Scientist: Peptide deformylase removes the formyl group from newly made proteins. Its cleft poses a chemical problem: a binder has to satisfy polar backbone groups while also covering the nonpolar surface around them.

The target sequence is: MKRQAYVRRILIEPDPLLHKVAKKVGDLELRMPLTQQLIDDMLATMYAAPGIGLAAPQVGVAKRIVVVHVGDDPQAHAIVNPVLSDFEGEVVAPEGCLSIPGKVGDVTRAERCRVSGLERNGKKTSFLAEGMLARCFQHEVDHLDGILILDKAQNIRDAVPVETPEKEREEEGNTSVARIEA

The starting design, a 64-residue minibinder, is: SEEERRKRRARRRRRRLKRIAKAIKEMWEEGLISSEELLRLLPMVWKAFMRAAAILGGEYVPQI

This is the structural model for those sequences.
């Protein structure tokens, strides 16, 4: 199949679809070109935002599919019908959400958990996630159950923009080095 | 300090990479690049963006 991708519109709270429980994806449904296109679109949408995770309800599709790409991992995870288990530890850290722009909250998550489900090719997978990877999967799987960080976070606050010094802004606007290898 | 200088460079790089990602998306919307090219280019820019964000530590709150 020729790869095509669309950057999709991300739904913003208070869209009611963000609060619905997403439906499982059947084995035959996963093989459909429509489902594979959705996964490619979710990846493109996540990268364009930019974000480190996205759940299908955030692009208007009430299906149990998540994509996650954290840090310097060599590739993204696309997990269908994900189930989290074996939660260990507890870490409080700030999270933003692409569906709640401009807000940040401190969210308690397990430090580790097991991620189980299907890869996009239908193969069963199970692996241990830790740290930011575990945080992201817990966040995205919550979306599949209609749960947002607004339901869990402490100290919800406006995101603090990083002010651009006038000198730095002039330097950036004065050059086409945005095209350079950096 | 050296740490502050490094963070200033990271913030500038992040802003530039965000502009590049926006330009790539706009070119795709206008039909100037294909979806295949979009899928190749966006992850490259994204990875560089995330590398710069890592230098900023807790100053950058991940968008999940």

Colleague: Every structure and outcome here is computed, not measured. The binder has two helices and a tail that reaches into the cleft. Each variant is compared with its parent, the best design up to that point.

Scientist: Is predicted binding lost with R8V and R11F together, in the binder's first helix?

Colleague: Yes, it declines, and both are dropped. Arg8 grazes the target's Glu168, whereas Val8 has no lasting contact. Arg11 has no regular partner, and Phe11 only brushes the target's Val162. Removing two positive charges near an acidic stretch may be the cost, but the substitutions can't be judged separately.

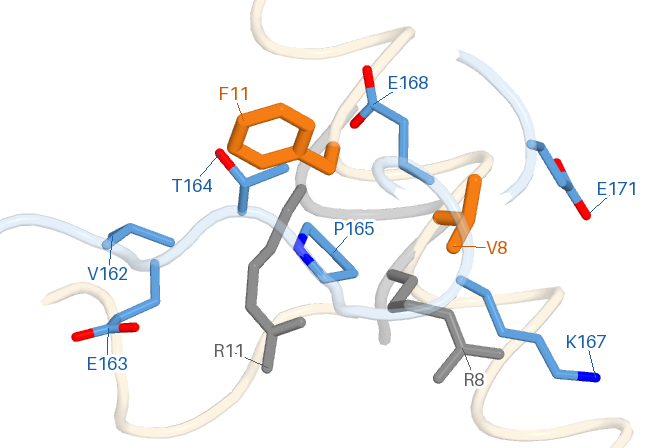
R8V and R11F near target Val162 and Glu168, with old side chains gray, new ones orange and target residues blue. Each close-up shows one of several predicted models, with close polar atoms joined by dashes; some don't hold up in repeat predictions, and the text doesn't count them.

Scientist: Where does W46N, in the second helix, land relative to the parent?

Colleague: Far below it in the predictions, so Trp46 stays. Tryptophan lies against the target's Tyr47 and His69 and hydrogen bonds to the backbone of its Gly51. With asparagine, the binder can't be placed reliably, so there are no new contacts to interpret. This parent may depend on the large ring to settle onto the target.

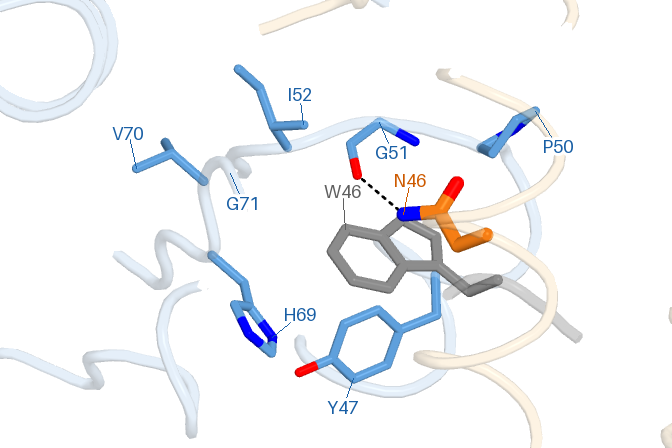
W46N beside target Tyr47, Gly51 and His69.

Scientist: Is modelled binding impaired by M50N, one turn along that helix?

Colleague: Yes, severely, and Met50 is retained. Methionine rests on the target's Ile52, which the binder's tail also touches. The asparagine variant has no dependable bound arrangement. A short, polar amide is probably a poor replacement for a flexible, nonpolar chain against isoleucine.

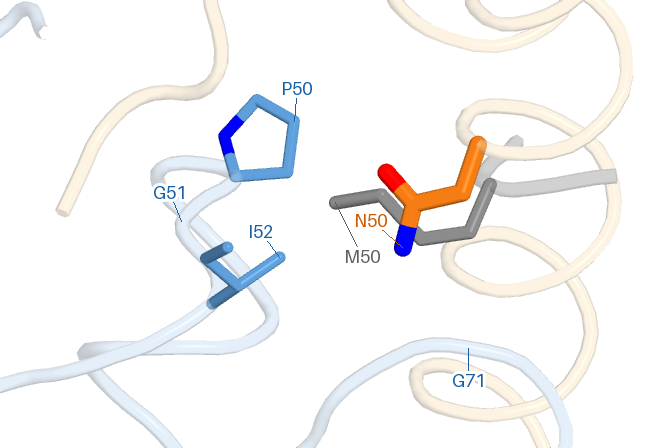
M50N near target Pro50, Gly51 and Ile52.

Scientist: Is binding gained or reduced with P43K, also in the second helix?

Colleague: Gained, by prediction, and this variant becomes the parent. Both proline and lysine contact the target's Tyr47, but the surroundings shift. Binder Leu39 picks up target Leu43 and Tyr47, and binder Leu42 picks up target Ala44. In exchange, the binder gives up Arg15's salt bridge to target Glu168, Trp28's contact with target Val7, and Ser35's hydrogen bond to target Ala5. Proline lacks a backbone NH and strains a helix, so replacing it may let this one sit better.

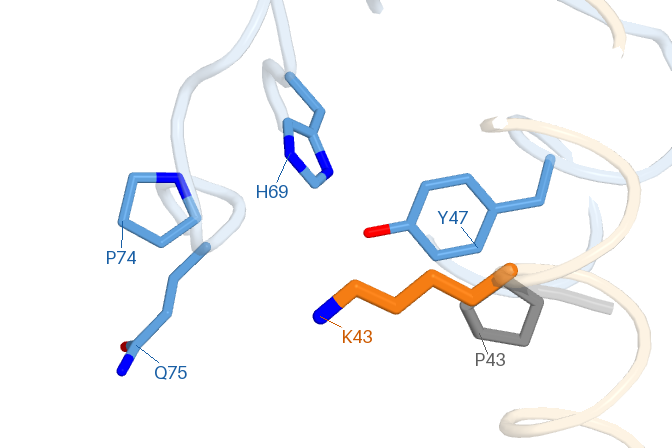
P43K with target Tyr47, His69, Pro74 and Gln75.

Scientist: With Lys43 in place, is binding lost with W46S?

Colleague: Yes, predicted binding falls sharply, and the parent stands. Serine still touches the target's Tyr47, but loses tryptophan's contact with target His69 and its hydrogen bond to target Gly51. Binder Met50 now touches Gly51, without making up the difference. Serine may simply be too short to span this patch.

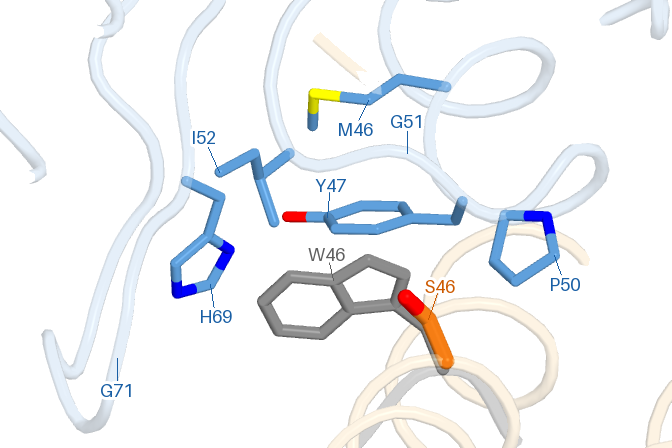
W46S among target Tyr47, Gly51 and His69.

Scientist: Where does I64M, at the tip of the tail, rank against the parent?

Colleague: Above it in predicted binding, so Met64 is carried forward. Both side chains sit among the target's Ile52, Glu95, Cys136 and His139, with the same backbone hydrogen bonds to its Gly96, Leu98 and His139. Farther off, binder Arg8 and Arg12 gain contacts with target Glu168 and Glu172, respectively. Unbranched methionine may fit the pocket more easily, though the unchanged local contacts don't explain the gain.

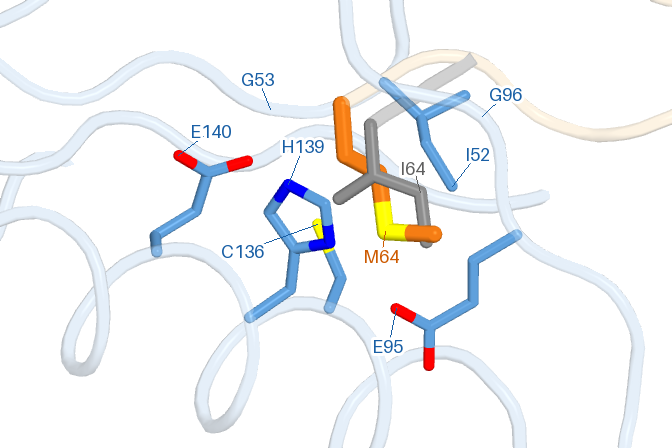
I64M surrounded by target Ile52, Glu95, Cys136 and His139.

Scientist: Is binding impaired by K43P, which puts the proline back?

Colleague: Yes, it's predicted to be impaired, so Lys43 remains. Position 43 touches the target's Tyr47 either way. Binder Leu39, however, leaves target Leu43 and Ala44 for Ala5. Binder Trp28 regains target Val7, while binder Arg12 loses target Glu172. That suggests proline changes how the second helix sits.

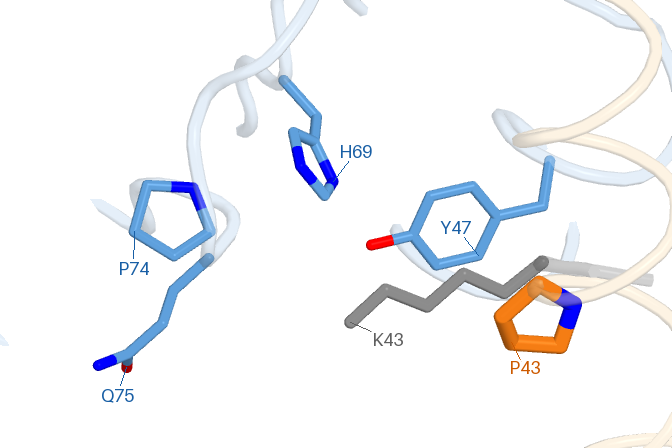
K43P next to target Tyr47 and Pro74.

Scientist: Is expected binding gained or reduced with R14M and K25T together, in the first helix?

Colleague: Gained, and both enter the parent. Arg14 only skims the target's Val162, whereas Met14 settles against it, a reasonable pairing of nonpolar side chains. Thr25 keeps the contact that Lys25 makes with target Val7. Binder Arg8 and Arg12 let go of target Glu168 and Glu172. Better packing on Val162 could explain the gain, but neither substitution can be credited alone.

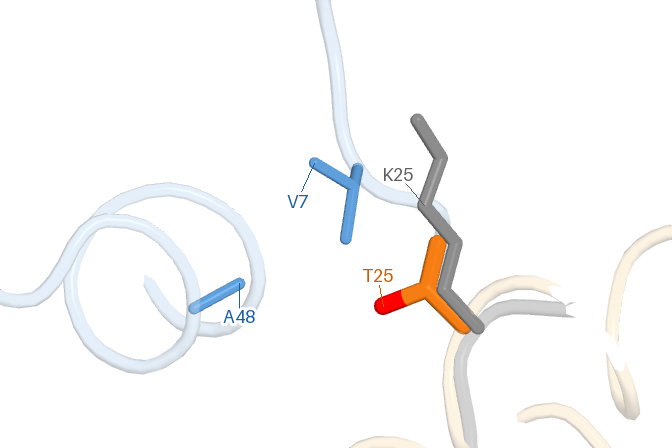
K25T near target Val7 and Ala48.

Scientist: On this new parent, is binding lost with K43P?

Colleague: Yes, modelled binding declines, and lysine is kept. Here Lys43 both touches the target's Tyr47 and hydrogen bonds to the backbone of its Pro74. Proline keeps only the Tyr47 contact, and binder Leu39 loses target Leu43 and Tyr47. Since Leu39 shifts in each comparison, the effect probably extends beyond lysine's own hydrogen bond.

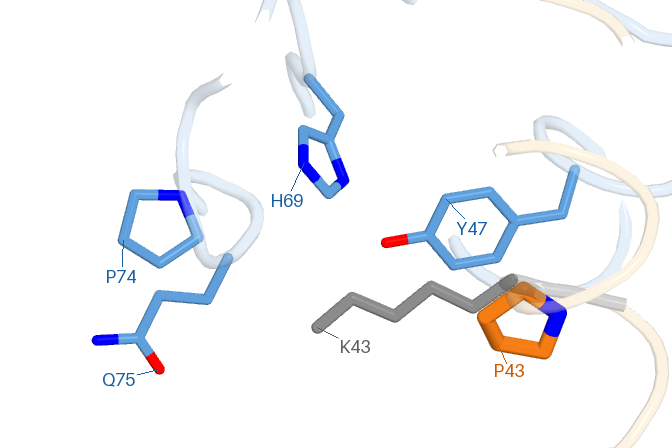
K43P alongside target Tyr47, Pro74 and Gln75.

Scientist: Where does the T25M variant land?

Colleague: On par with the parent in the predictions, so Thr25 stays. Methionine keeps threonine's contact with the target's Val7 and also reaches its Ala48, while binder Lys18 loses target Pro50. Those changes may offset each other, or the extra reach may matter little.

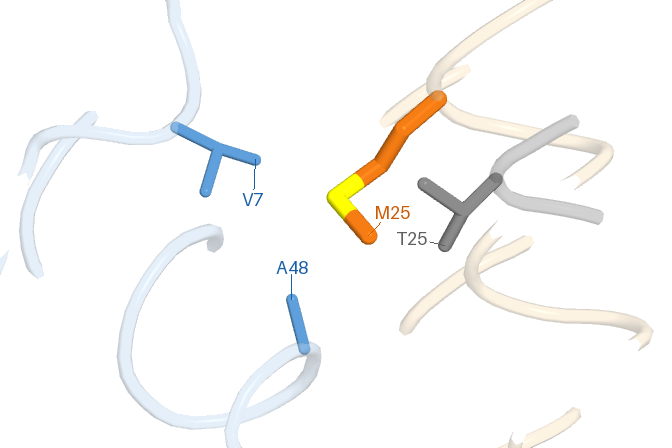
T25M beside target Val7 and Ala48.

Scientist: Is predicted binding impaired by V61Y, in the tail?

Colleague: Yes, impaired, and Val61 is retained. Valine nestles against the target's Pro94, Glu95 and Val104. Tyrosine keeps Pro94 and Val104 but loses Glu95. This spot seems to suit a compact, branched side chain better than a long aromatic one.

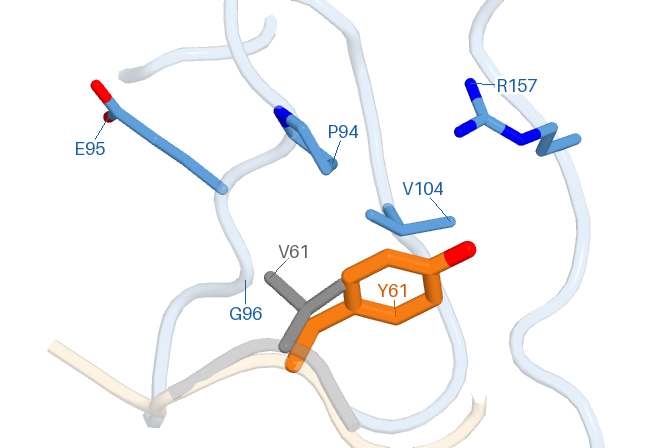
V61Y with target Pro94, Glu95 and Val104.

Scientist: Is binding gained or reduced with R15D, a charge reversal in the first helix?

Colleague: Neither; it's predicted to be about unchanged, and Arg15 stays. Arginine touches the target's Val162 and Glu163 and hydrogen bonds to the Val162 backbone. Aspartate makes no persistent contact. Those interactions apparently add little, perhaps because water competes well for them.

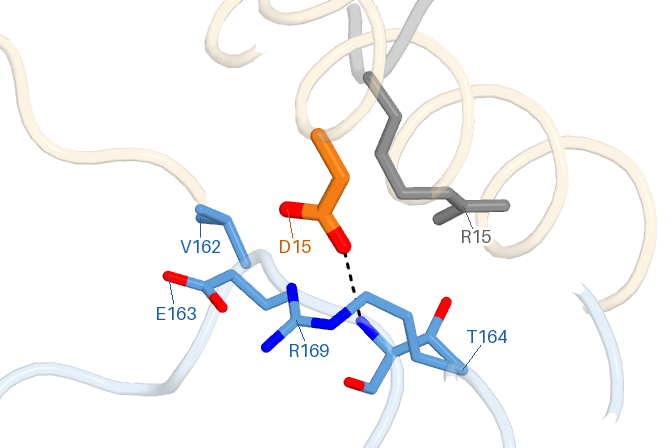
R15D near target Val162, Glu163 and Thr164.

Scientist: Is binding lost with Y60W, in the tail?

Colleague: No, computed binding is roughly preserved, and the parent keeps Tyr60. Either ring only grazes the target's Pro50 and Val162, so the larger one appears to add little. Binder Met14 also loses its contact with Val162 at no evident cost, a further reason for caution in explaining the earlier double substitution.

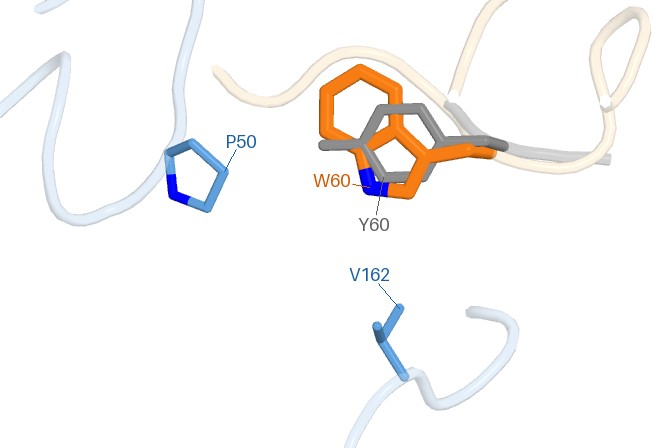
Y60W near target Pro50 and Val162.

Scientist: Where does R15F fall relative to the parent?

Colleague: About level in predicted binding, so it isn't adopted. Phenylalanine touches the target's Glu163 but gives up arginine's packing and hydrogen bond with target Val162. Positive, negative and aromatic side chains all fare similarly here, which suggests a permissive position.

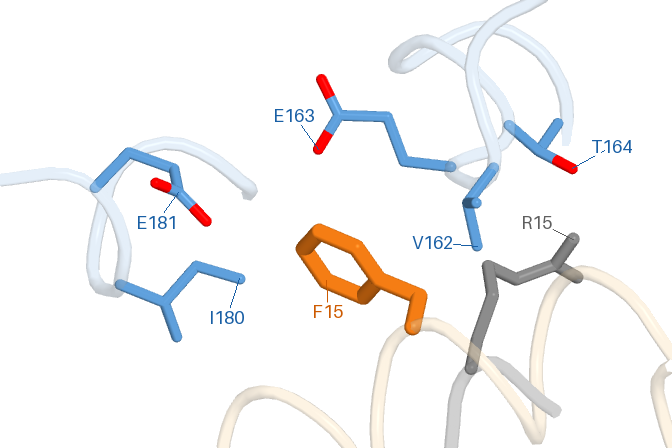
R15F beside target Val162, Glu163 and Thr164.

Scientist: Is binding impaired by W46N on the present parent?

Colleague: No, this time it's about preserved in the predictions, though without a gain Trp46 stays. Asparagine loses the target's His69, but touches its Tyr47 and hydrogen bonds to the backbones of both Tyr47 and Gly51. Binder Arg15 adds a hydrogen bond to target Thr164 and a salt bridge to target Glu172, and binder Trp28 reaches target Arg3. The substitutions accumulated since the start may hold the binder well enough for an amide to serve here. Serine's result comes from an earlier parent, so the two small residues aren't directly comparable.

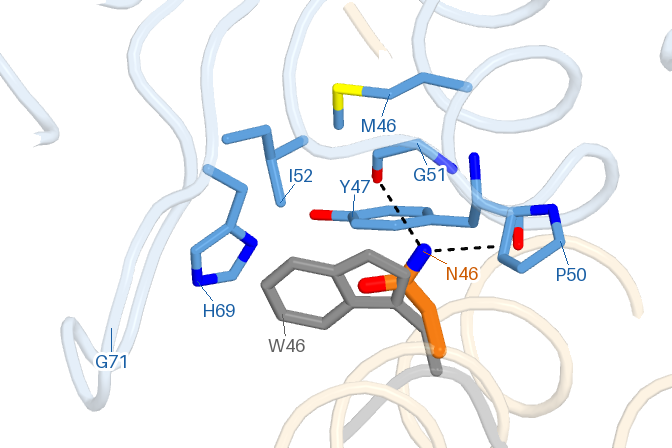
W46N among target Tyr47, Gly51 and His69.

Scientist: Is binding gained or reduced with W28L, in the first helix?

Colleague: Neither; modelled binding is much the same, and Trp28 remains. Tryptophan spreads over the target's Gln4, Ala5 and Tyr6, while leucine touches only Tyr6. A smaller nonpolar contact seems sufficient here.

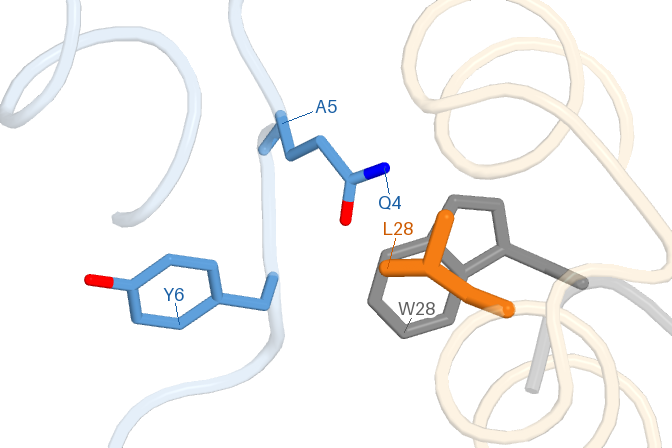
W28L next to target Gln4, Ala5 and Tyr6.

Scientist: Which design is best overall?

Colleague: The one carrying R14M, K25T, P43K and I64M. Its predicted binding is far better than the starting design's, and its interface is modelled with confidence.

Its sequence is: SEEERRKRRARRRMRRLKRIAKAITEMWEEGLISSEELLRLLKMVWKAFMRAAAILGGEYVPQM

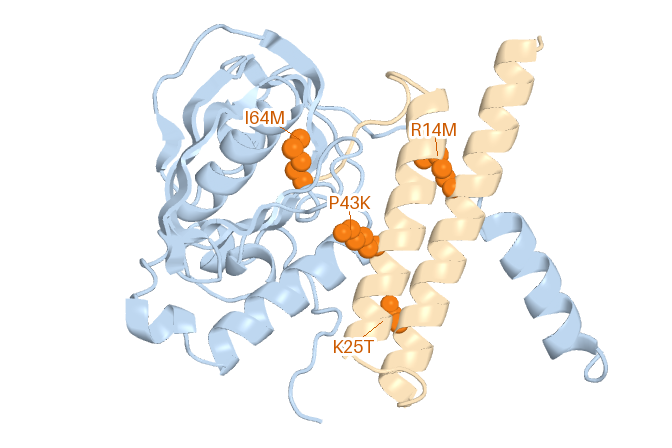
The whole final complex, with the target pale blue, the binder pale orange and side chains that differ from the start as orange spheres.

Scientist: What does this target want from a binder?

Colleague: The predictions favor a tail whose backbone hydrogen bonds to the target's Ile52, Gly96 and Leu98. On that tail, they prefer methionine to isoleucine at position 64, and compact valine to tyrosine at 61.

In the binder's second helix, they favor nonpolar Met50 against target Ile52, and lysine at 43, with Leu39 and Leu42 lying along the target helix that carries Tyr47. Tryptophan is the dependable choice at binder position 46, where it bridges target Tyr47, Gly51 and His69. Asparagine matches it only in the most improved design.

In the first helix, Met14 and Thr25 are favored as a pair, while positions 15, 25 and 28 tolerate the single substitutions tried, as does 60 in the tail. The predictions argue against proline at 43, serine at 46, asparagine at 50, tyrosine at 61, and trading both Arg8 and Arg11 for nonpolar residues that find little to touch.